# A nanobody against ribosomal protein uL22: side chains on a helix-and-loop surface

## The covered surface

The target is the large ribosomal subunit protein uL22 from a candidate division TA06 bacterium; the sequence used may be one domain of it. The surface the binder covers is formed mostly by two helices and the loop that joins them, with a strand and a further loop at one edge. Much of it is greasy, lined with methionine and phenylalanine, while charged and polar groups sit around the rim. The binder is a nanobody, a single antibody domain that reads its target through three loops, CDR1 to CDR3, here helped by framework residues. All the structures and outcomes below are computed, and none has been measured.

Target sequence: MVTMSEKRTAKAMTKNAKLSAKKGKRIASMIRGMDAFTAINTLKFMKNAGSEYIRKTIESAVSNLSNLNDGHETDLKNVIVKDLIVQQGPTIKRLRPGPMGRASIIRKRKGHIKVTVEEIIEGG

Starting nanobody: QVQLQESGGGLVQPGGSLRLSCAASGTDYKLKNNGWYRQAPGKERELVASILAESFTPYAESVEGRFTISRDNVKNTLYLQMNSLKPEDTAMYYCRDFKYRSWGQGTQVTVSS

Here is the predicted structure of the unmutated complex.
Amino acid sequence: MVTMSEKRTAKAMTKNAKLSAKKGKRIASMIRGMDAFTAINTLKFMKNAGSEYIRKTIESAVSNLSNLNDGHETDLKNVIVKDLIVQQGPTIKRLRPGPMGRASIIRKRKGHIKVTVEEIIEGG
Amino acid sequence: QVQLQESGGGLVQPGGSLRLSCAASGTDYKLKNNGWYRQAPGKERELVASILAESFTPYAESVEGRFTISRDNVKNTLYLQMNSLKPEDTAMYYCRDFKYRSWGQGTQVTVSS
Repeated sequence: MVTMSEKRTAKAMTKNAKLSAKKGKRIASMIRGMDAFTAINTLKFMKNAGSEYIRKTIESAVSNLSNLNDGHETDLKNVIVKDLIVQQGPTIKRLRPGPMGRASIIRKRKGHIKVTVEEIIEGG
Repeated sequence: QVQLQESGGGLVQPGGSLRLSCAASGTDYKLKNNGWYRQAPGKERELVASILAESFTPYAESVEGRFTISRDNVKNTLYLQMNSLKPEDTAMYYCRDFKYRSWGQGTQVTVSS
């Protein structure tokens, strides 16, 4: 049965990831359009916390796609990262103890990661 | 219409080196985001190395420090320099453009005593 495009796509989001919007958008531009297998492995090879948030969001979207297929395992090579968006989230302020009883304010930038994946037909 | 052709495989001893080539052709096609994959007998195809954007080159842990991916934009050719080869590197090697679903025929690399 041929399903409508909405039924062949799935989304996932990670809010407040420890990832700056600038760094996240750069990673997103390199990953967008890849099949999920290549995207997930490439992000693993980058070996940083920001890319791990993106990888986990992609994996969540693929899991959601599998749920639409009645839980049948989805071959990652048959799934495209159709869209990958990183937006600026809140800046989290933290106090860091300093010498002589003073504290400094540390600003922790966060990002929102939105992923859309789409099932494709593997040609070989 | 992207066509990729791998070459440079062969039989080498452990510790040896090989350089794989991937010649790309097609109407107005240029290498950009590409990678090398490999598949050993009875195993799933795996990603070995990627080259992205500004020559950012992530590697699988099993090959990091031994393999180097590169791109020659004039020849429109992707390379994989493989040093310190191990029997575990024995596989059919494939190149691919991450935007396209096409695969080449592959080139066999065999590392044995």

Binder residues are numbered sequentially along the chain, not by an antibody scheme.

In the starting model, CDR2 lies over the methionines. The binder's L52 rests against the target's M30 and M34, F56 against M30 and M46, and P58 against F45, while S50 hydrogen-bonds to T42. The framework adds Y37, which meets F37 and T38, along with L47 and A60 near F45, and E64, which forms a salt bridge with K47. From CDR3, F98 covers M34 and T38, R96 pairs with D35, and R101 reaches the backbone of K77 and the acid E122. Each mutant below is compared with the best design so far, called the baseline.

## CDR1 and CDR3 near M34 and T38

The first mutant, Y29S + F98H, changes two loops. Y29 in CDR1 has no lasting contact with the target, whereas F98 in CDR3 lies against M34 and T38. The modelled interface deteriorates, and the starting design remains the baseline. H98 still reaches both target residues, and S29 touches nothing. Histidine is more polar than phenylalanine and may suit the methionine less well, but with two mutations made together the cause is not settled.

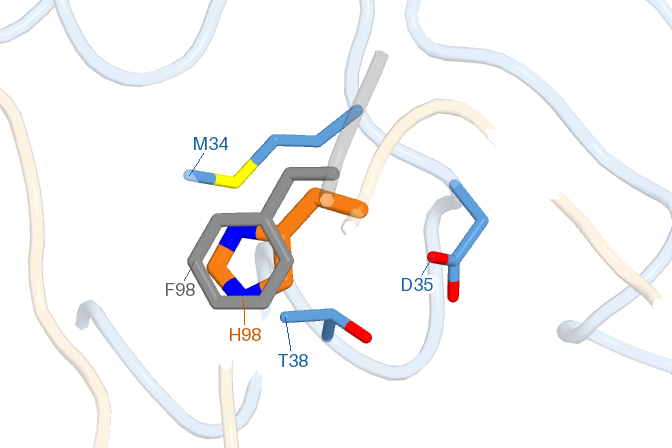
F98H beside target residues M34, D35 and T38, with the old side chain in gray, the new one in orange and the target in blue. Here and below, any dashes link polar atoms that lie close in one sampled model; the text goes by what most predictions agree on, which may be fewer bonds.

Y100T also falls in CDR3, two residues further along. Y100 makes no lasting contact with the target in the baseline. With threonine there, the modelled interface improves, and this mutant becomes the baseline. T100 makes no direct contact either, so the contacts do not explain the gain.

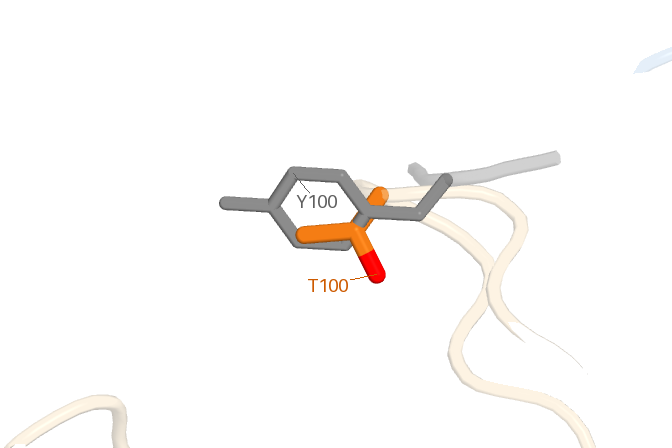
Y100T, with no target residue close enough to be drawn.

## CDR2 over M30, and CDR3 beside D35

L52R puts a long, positively charged side chain in the middle of CDR2, where L52 lies against M30. The modelled interface deteriorates sharply, to the point that the model no longer places the binder reliably, and the baseline stays. Arginine's charge is probably a poor match for a pocket lined with methionine.

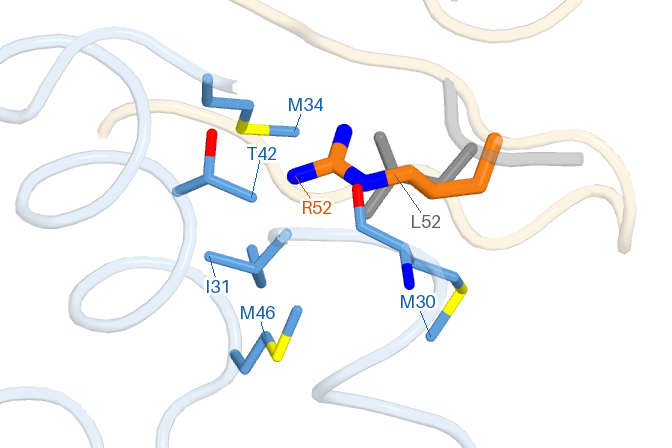
L52R laid onto the earlier design's pose, with target residues M30, I31, M34, T42 and M46.

Y59V + R96Q pairs a mutation at the end of CDR2 with one in CDR3. Y59 only grazes F45, while R96 holds a salt bridge with D35. The modelled interface deteriorates, and neither mutation is kept. V59 still grazes F45, and Q96 exchanges the salt bridge for a hydrogen bond to T38. Glutamine has no charge to offer D35, yet the two mutations arrive together, so the loss cannot be assigned to either.

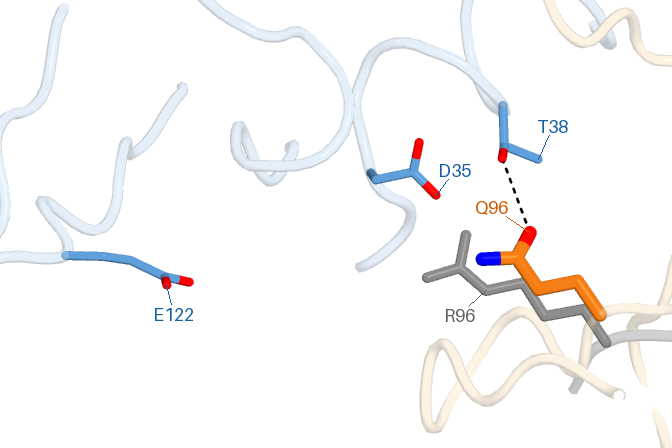
R96Q beside target residues D35, T38 and E122.

## The outer parts of CDR1 and CDR2

Y29S + K30S trims two neighbouring CDR1 side chains, neither of which has a lasting target contact. The modelled interface is essentially unchanged, and the baseline stands. Both serines also remain clear of the target, although P58, away in CDR2, loses its contact with M46. Since Y29S is tolerated in this pair, F98H becomes the likelier source of the earlier decline, though this is not proof.

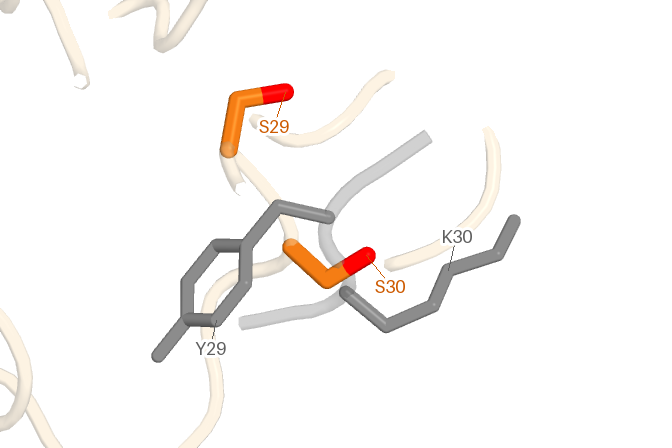
Y29S and K30S, with no target residue close enough to be drawn.

A53S makes a small change in CDR2, next to L52. A53 has no lasting contact with the target. The modelled interface neither improves nor deteriorates to any real extent, so the baseline is retained. S53 comes just within reach of M30, a marginal contact between a small polar group and a greasy side chain, from which little would be expected.

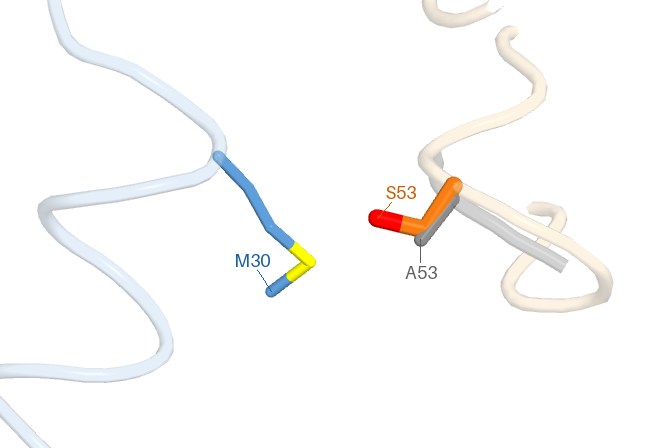
A53S beside target residue M30.

K32L replaces a charged CDR1 side chain with a greasy one. K32 makes no lasting contact with the target. The modelled interface holds level, and the baseline does not change. L32 is equally out of contact, which fits a position where the side chain matters little to the target.

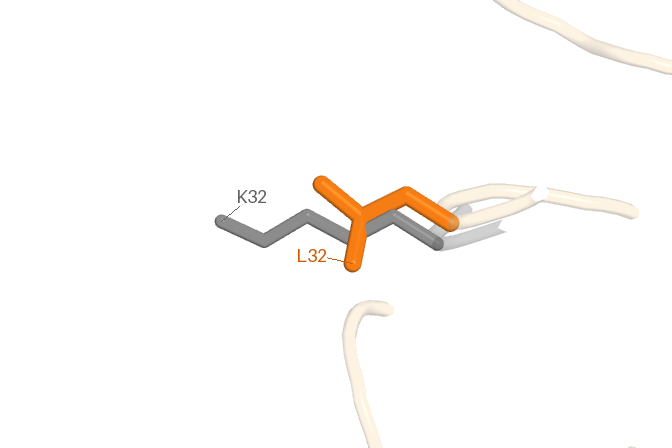
K32L, with no target residue close enough to be drawn.

## R101, R96 and their neighbours

R101N shortens a side chain near the end of CDR3. In the current baseline, R101 lies along I80, on a strand at the edge of the target surface. The modelled interface deteriorates sharply, and the baseline keeps its arginine. N101 loses the contact with I80, and a new one between L47 and T38 does not make up for it. Asparagine is probably too short to do arginine's work here.

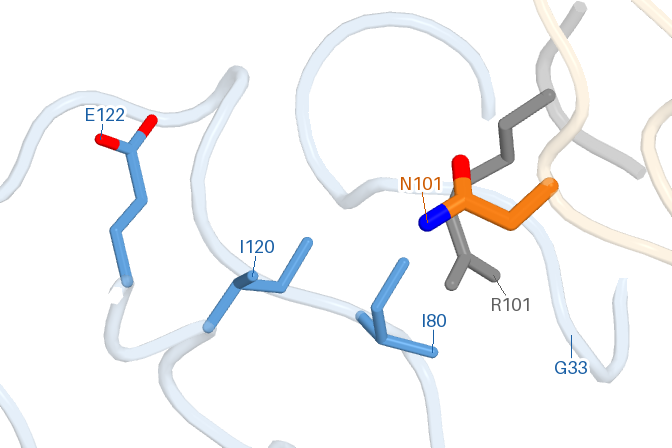
R101N beside target residues G33, I80, I120 and E122.

F56L + R101S combines CDR2 and CDR3. F56 sits between M30 and M46, and R101 again lies along I80. The modelled interface deteriorates, and the baseline is unchanged. L56 keeps both methionines, but S101 no longer touches the target, while R96 gains a hydrogen bond to T38. Serine, like asparagine, is short and uncharged, so the change at 101 is the more likely culprit, although this pair does not isolate it.

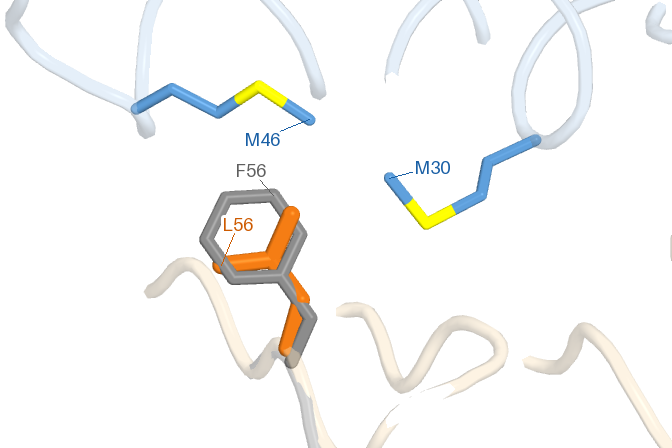
F56L beside target residues M30 and M46.

R96S tests the other CDR3 arginine by itself. R96 forms the salt bridge with D35. The modelled interface stays about the same, and the baseline remains in place. S96 makes no lasting contact, so this charge pair seems to add little to the prediction, perhaps because it lies at the polar rim. Its loss alone therefore does not account for the decline of Y59V + R96Q.

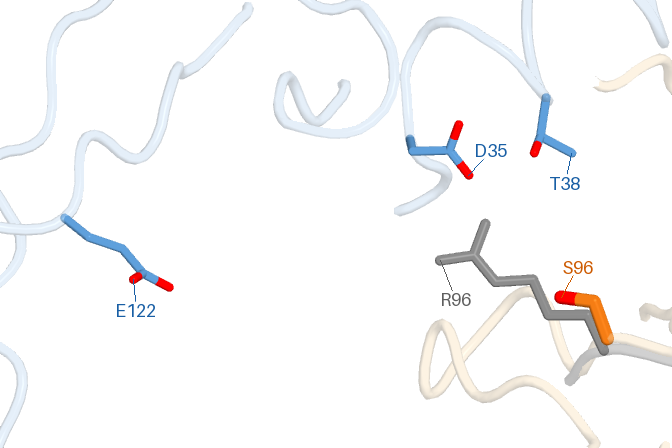
R96S beside target residues D35, T38 and E122.

P58I + R101I introduces isoleucine at two places. P58 in CDR2 touches F45 and M46, and R101 touches I80. The modelled interface deteriorates sharply, with no dependable placement of the binder, and both mutations are dropped. Isoleucine is greasy but lacks arginine's length and charge, which agrees with the other changes at 101. What P58I contributes cannot be separated out.

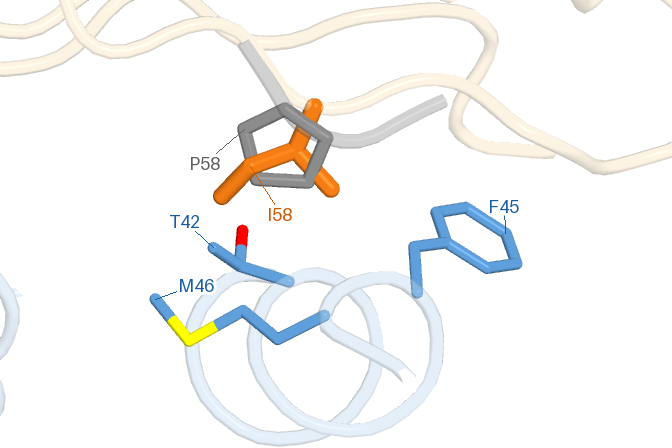
P58I beside target residues T42, F45 and M46.

## CDR1 and CDR2 around M30 and M46

N33V + F56L changes one residue in each of two loops. N33 in CDR1 only grazes M30, and F56 lies against M30 and M46. The modelled interface improves, and this mutant becomes the new baseline. V33 now grazes both M30 and M34, and L56 keeps its two methionines. Nearby, S50 settles against T42, and K99 hydrogen-bonds to the backbone of S29 and R32. Exchanging polar asparagine for greasy valine suits the methionines, but the gain belongs to the pair, not to either mutation alone.

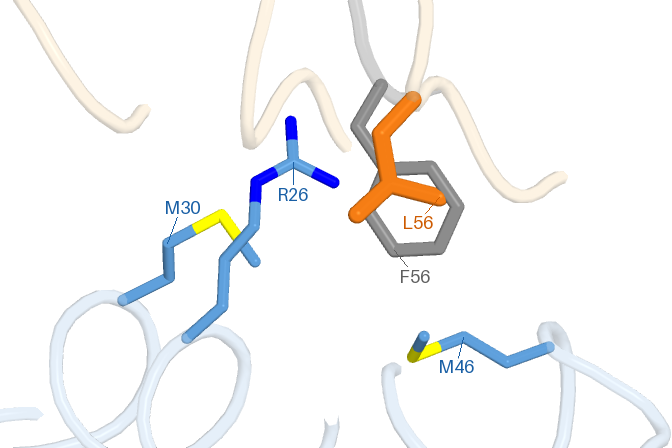
F56L beside target residues R26, M30 and M46.

V33P + F98H alters CDR1 and CDR3 together. V33 grazes M30 and M34, and F98 covers M34 and T38. The modelled interface deteriorates sharply, and the baseline stands. P33 loses its target contacts, and H98 keeps M34 but not T38. S50 also loses its contact with T42, and K99 its hydrogen bond to R32. Histidine's polarity may again count against it, but the two mutations cannot be told apart here.

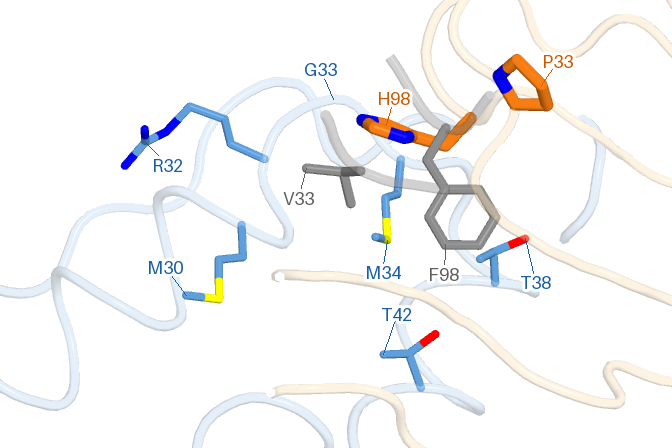
V33P and F98H beside target residues M30, R32, G33, M34, T38 and T42.

## CDR3 at M34 and CDR2 at M30

F98R changes the CDR3 aromatic residue alone. F98 lies against M34 and T38. The modelled interface deteriorates sharply and the binder can no longer be placed with confidence, so the phenylalanine stays. Arginine lacks the aromatic ring and brings a charge to a spot beside a methionine, which probably explains the poor fit.

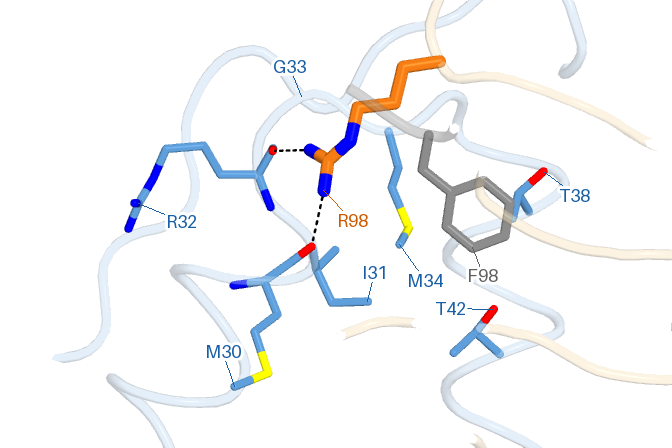
F98R beside target residues M30, I31, R32, G33, M34, T38 and T42.

L52K brings a positive charge to the centre of CDR2, where L52 now touches M30 and T42. The modelled interface deteriorates sharply, and the baseline is not replaced. This time the binder is still placed: K52 stays against M30 and hydrogen-bonds to S29, while L47 gains T38 and P58 gains M30. Against that, K52 leaves T42, S50 loses its contact with the same threonine, and R101 loses a hydrogen bond to the backbone of G33. A charge among methionines is probably costly, as with L52R, and the new hydrogen bond does not repay it.

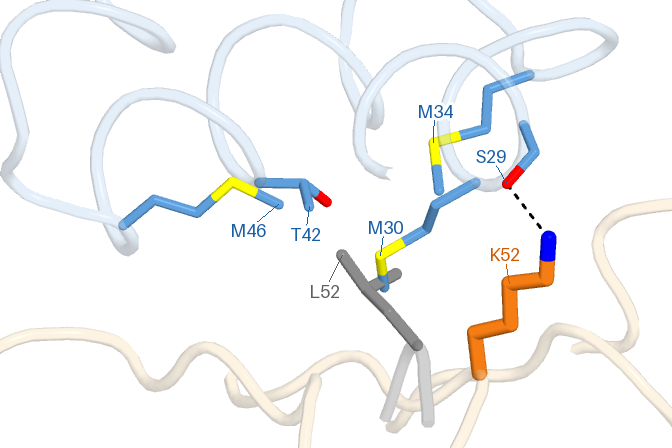
L52K beside target residues S29, M30, M34, T42 and M46.

L52Y + L56Y puts two tyrosines into CDR2. L52 touches M30 and T42, and L56 touches M30 and M46. The modelled interface deteriorates sharply, with no trustworthy placement, and both leucines are retained. Tyrosine is larger and more polar than leucine, so two of them may crowd this greasy patch. An aromatic residue at 56 is acceptable in the starting design, which makes position 52 a suspect, but the pair leaves the question open.

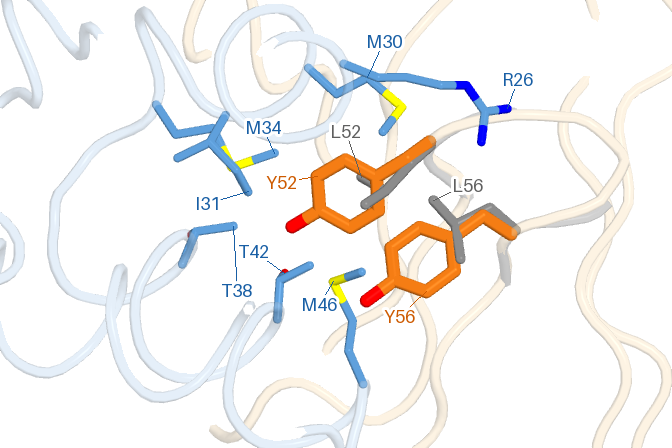
L52Y and L56Y laid onto the earlier design's pose, with target residues R26, M30, I31, M34, T38, T42 and M46.

## The end of CDR3 and the start of CDR1

R101E reverses the charge near the end of CDR3. R101 touches I80 and hydrogen-bonds to the backbone of G33. The modelled interface deteriorates sharply, the binder's position becomes unreliable, and the baseline is kept. The target's D35 and E122 are close by, so a negative side chain is likely to be repelled where a positive one is welcome.

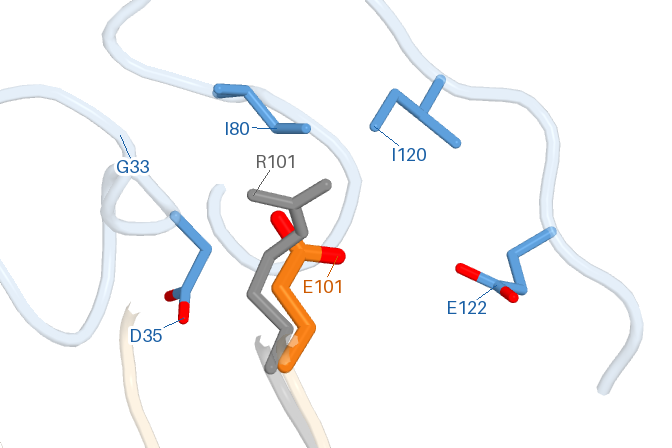
R101E laid onto the earlier design's pose, with target residues G33, D35, I80, I120 and E122.

D28I replaces an acid in CDR1 with a greasy residue. D28 has no lasting contact with the target. The modelled interface shows no meaningful change, and the baseline stays as it is. I28 makes no contact either, in keeping with a side chain that lies away from the target.

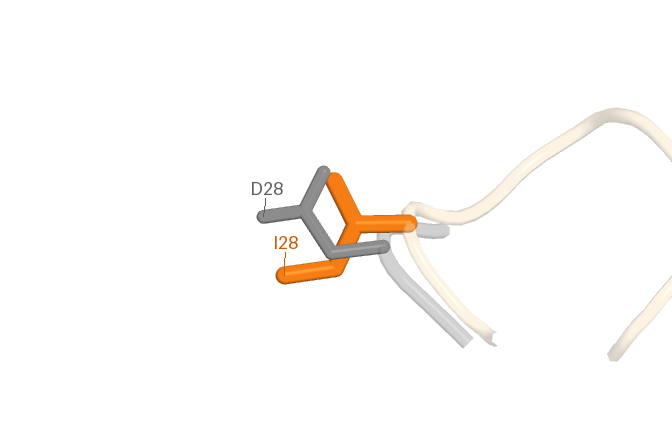
D28I, with no target residue close enough to be drawn.

F98Y keeps an aromatic ring in CDR3 and adds a hydroxyl group. F98 lies against M34 and T38. The modelled interface is no better and no worse to any clear degree, and the baseline is left alone. Y98 keeps both contacts, which suggests that the ring matters here and that the extra hydroxyl is tolerated.

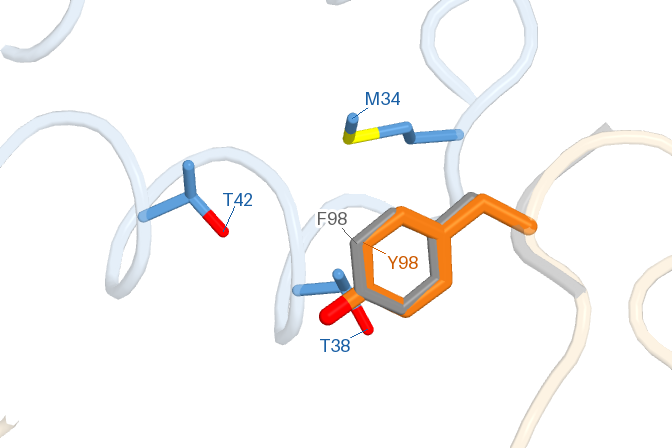
F98Y beside target residues M34, T38 and T42.

## What this surface wants from a binder

The best design overall is the N33V + F56L mutant, which also carries the earlier Y100T. Its modelled interface is far better than that of the starting design.

Final nanobody: QVQLQESGGGLVQPGGSLRLSCAASGTDYKLKVNGWYRQAPGKERELVASILAESLTPYAESVEGRFTISRDNVKNTLYLQMNSLKPEDTAMYYCRDFKTRSWGQGTQVTVSS

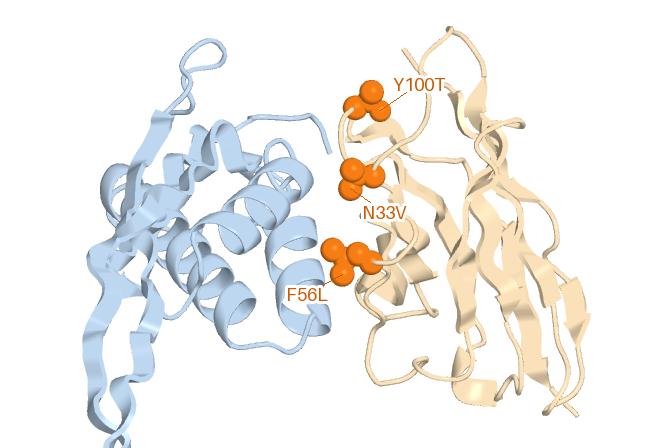
The whole final complex, with the target in pale blue, the binder in pale orange and the side chains that differ from the start shown as orange spheres.

The predictions favor a greasy centre held by a few well-placed polar groups. At 52, over M30 and T42, they favor leucine and speak clearly against lysine and arginine. At 56, between M30 and M46, both phenylalanine and leucine are compatible with a good interface; leucine is in the best design, but its own share of the gain is unknown. Valine at 33 is favored only as part of that same pair.

At 98, against M34 and T38, the predictions favor an aromatic ring, with phenylalanine and tyrosine about equal. Arginine is strongly disfavored, and histidine appears only in mutants that deteriorate, each time beside another mutation. At 101, next to I80 and near acidic residues, arginine stands out: asparagine and glutamate each do serious harm alone, and serine and isoleucine appear only in pairs that fail.

Other positions are more forgiving. The salt bridge from R96 to D35 can be lost with little predicted effect, and CDR1 positions 28 and 32 tolerate a change of character. Threonine at 100 is favored for reasons the contacts do not reveal. The framework contacts of Y37, L47, A60 and E64 persist in the final model, as do those of S50 and K99 in the loops, but none of these residues is varied here, so their importance is inferred from the model alone.

For a new binder to this surface, the predictions favor filling the methionine patch with leucine-like side chains, setting an aromatic ring against M34 and keeping a long, positive side chain beside I80. They advise against placing charge at the centre of CDR2 or a negative group near D35 and E122. They also show that a new hydrogen bond does not necessarily make up for a lost greasy fit.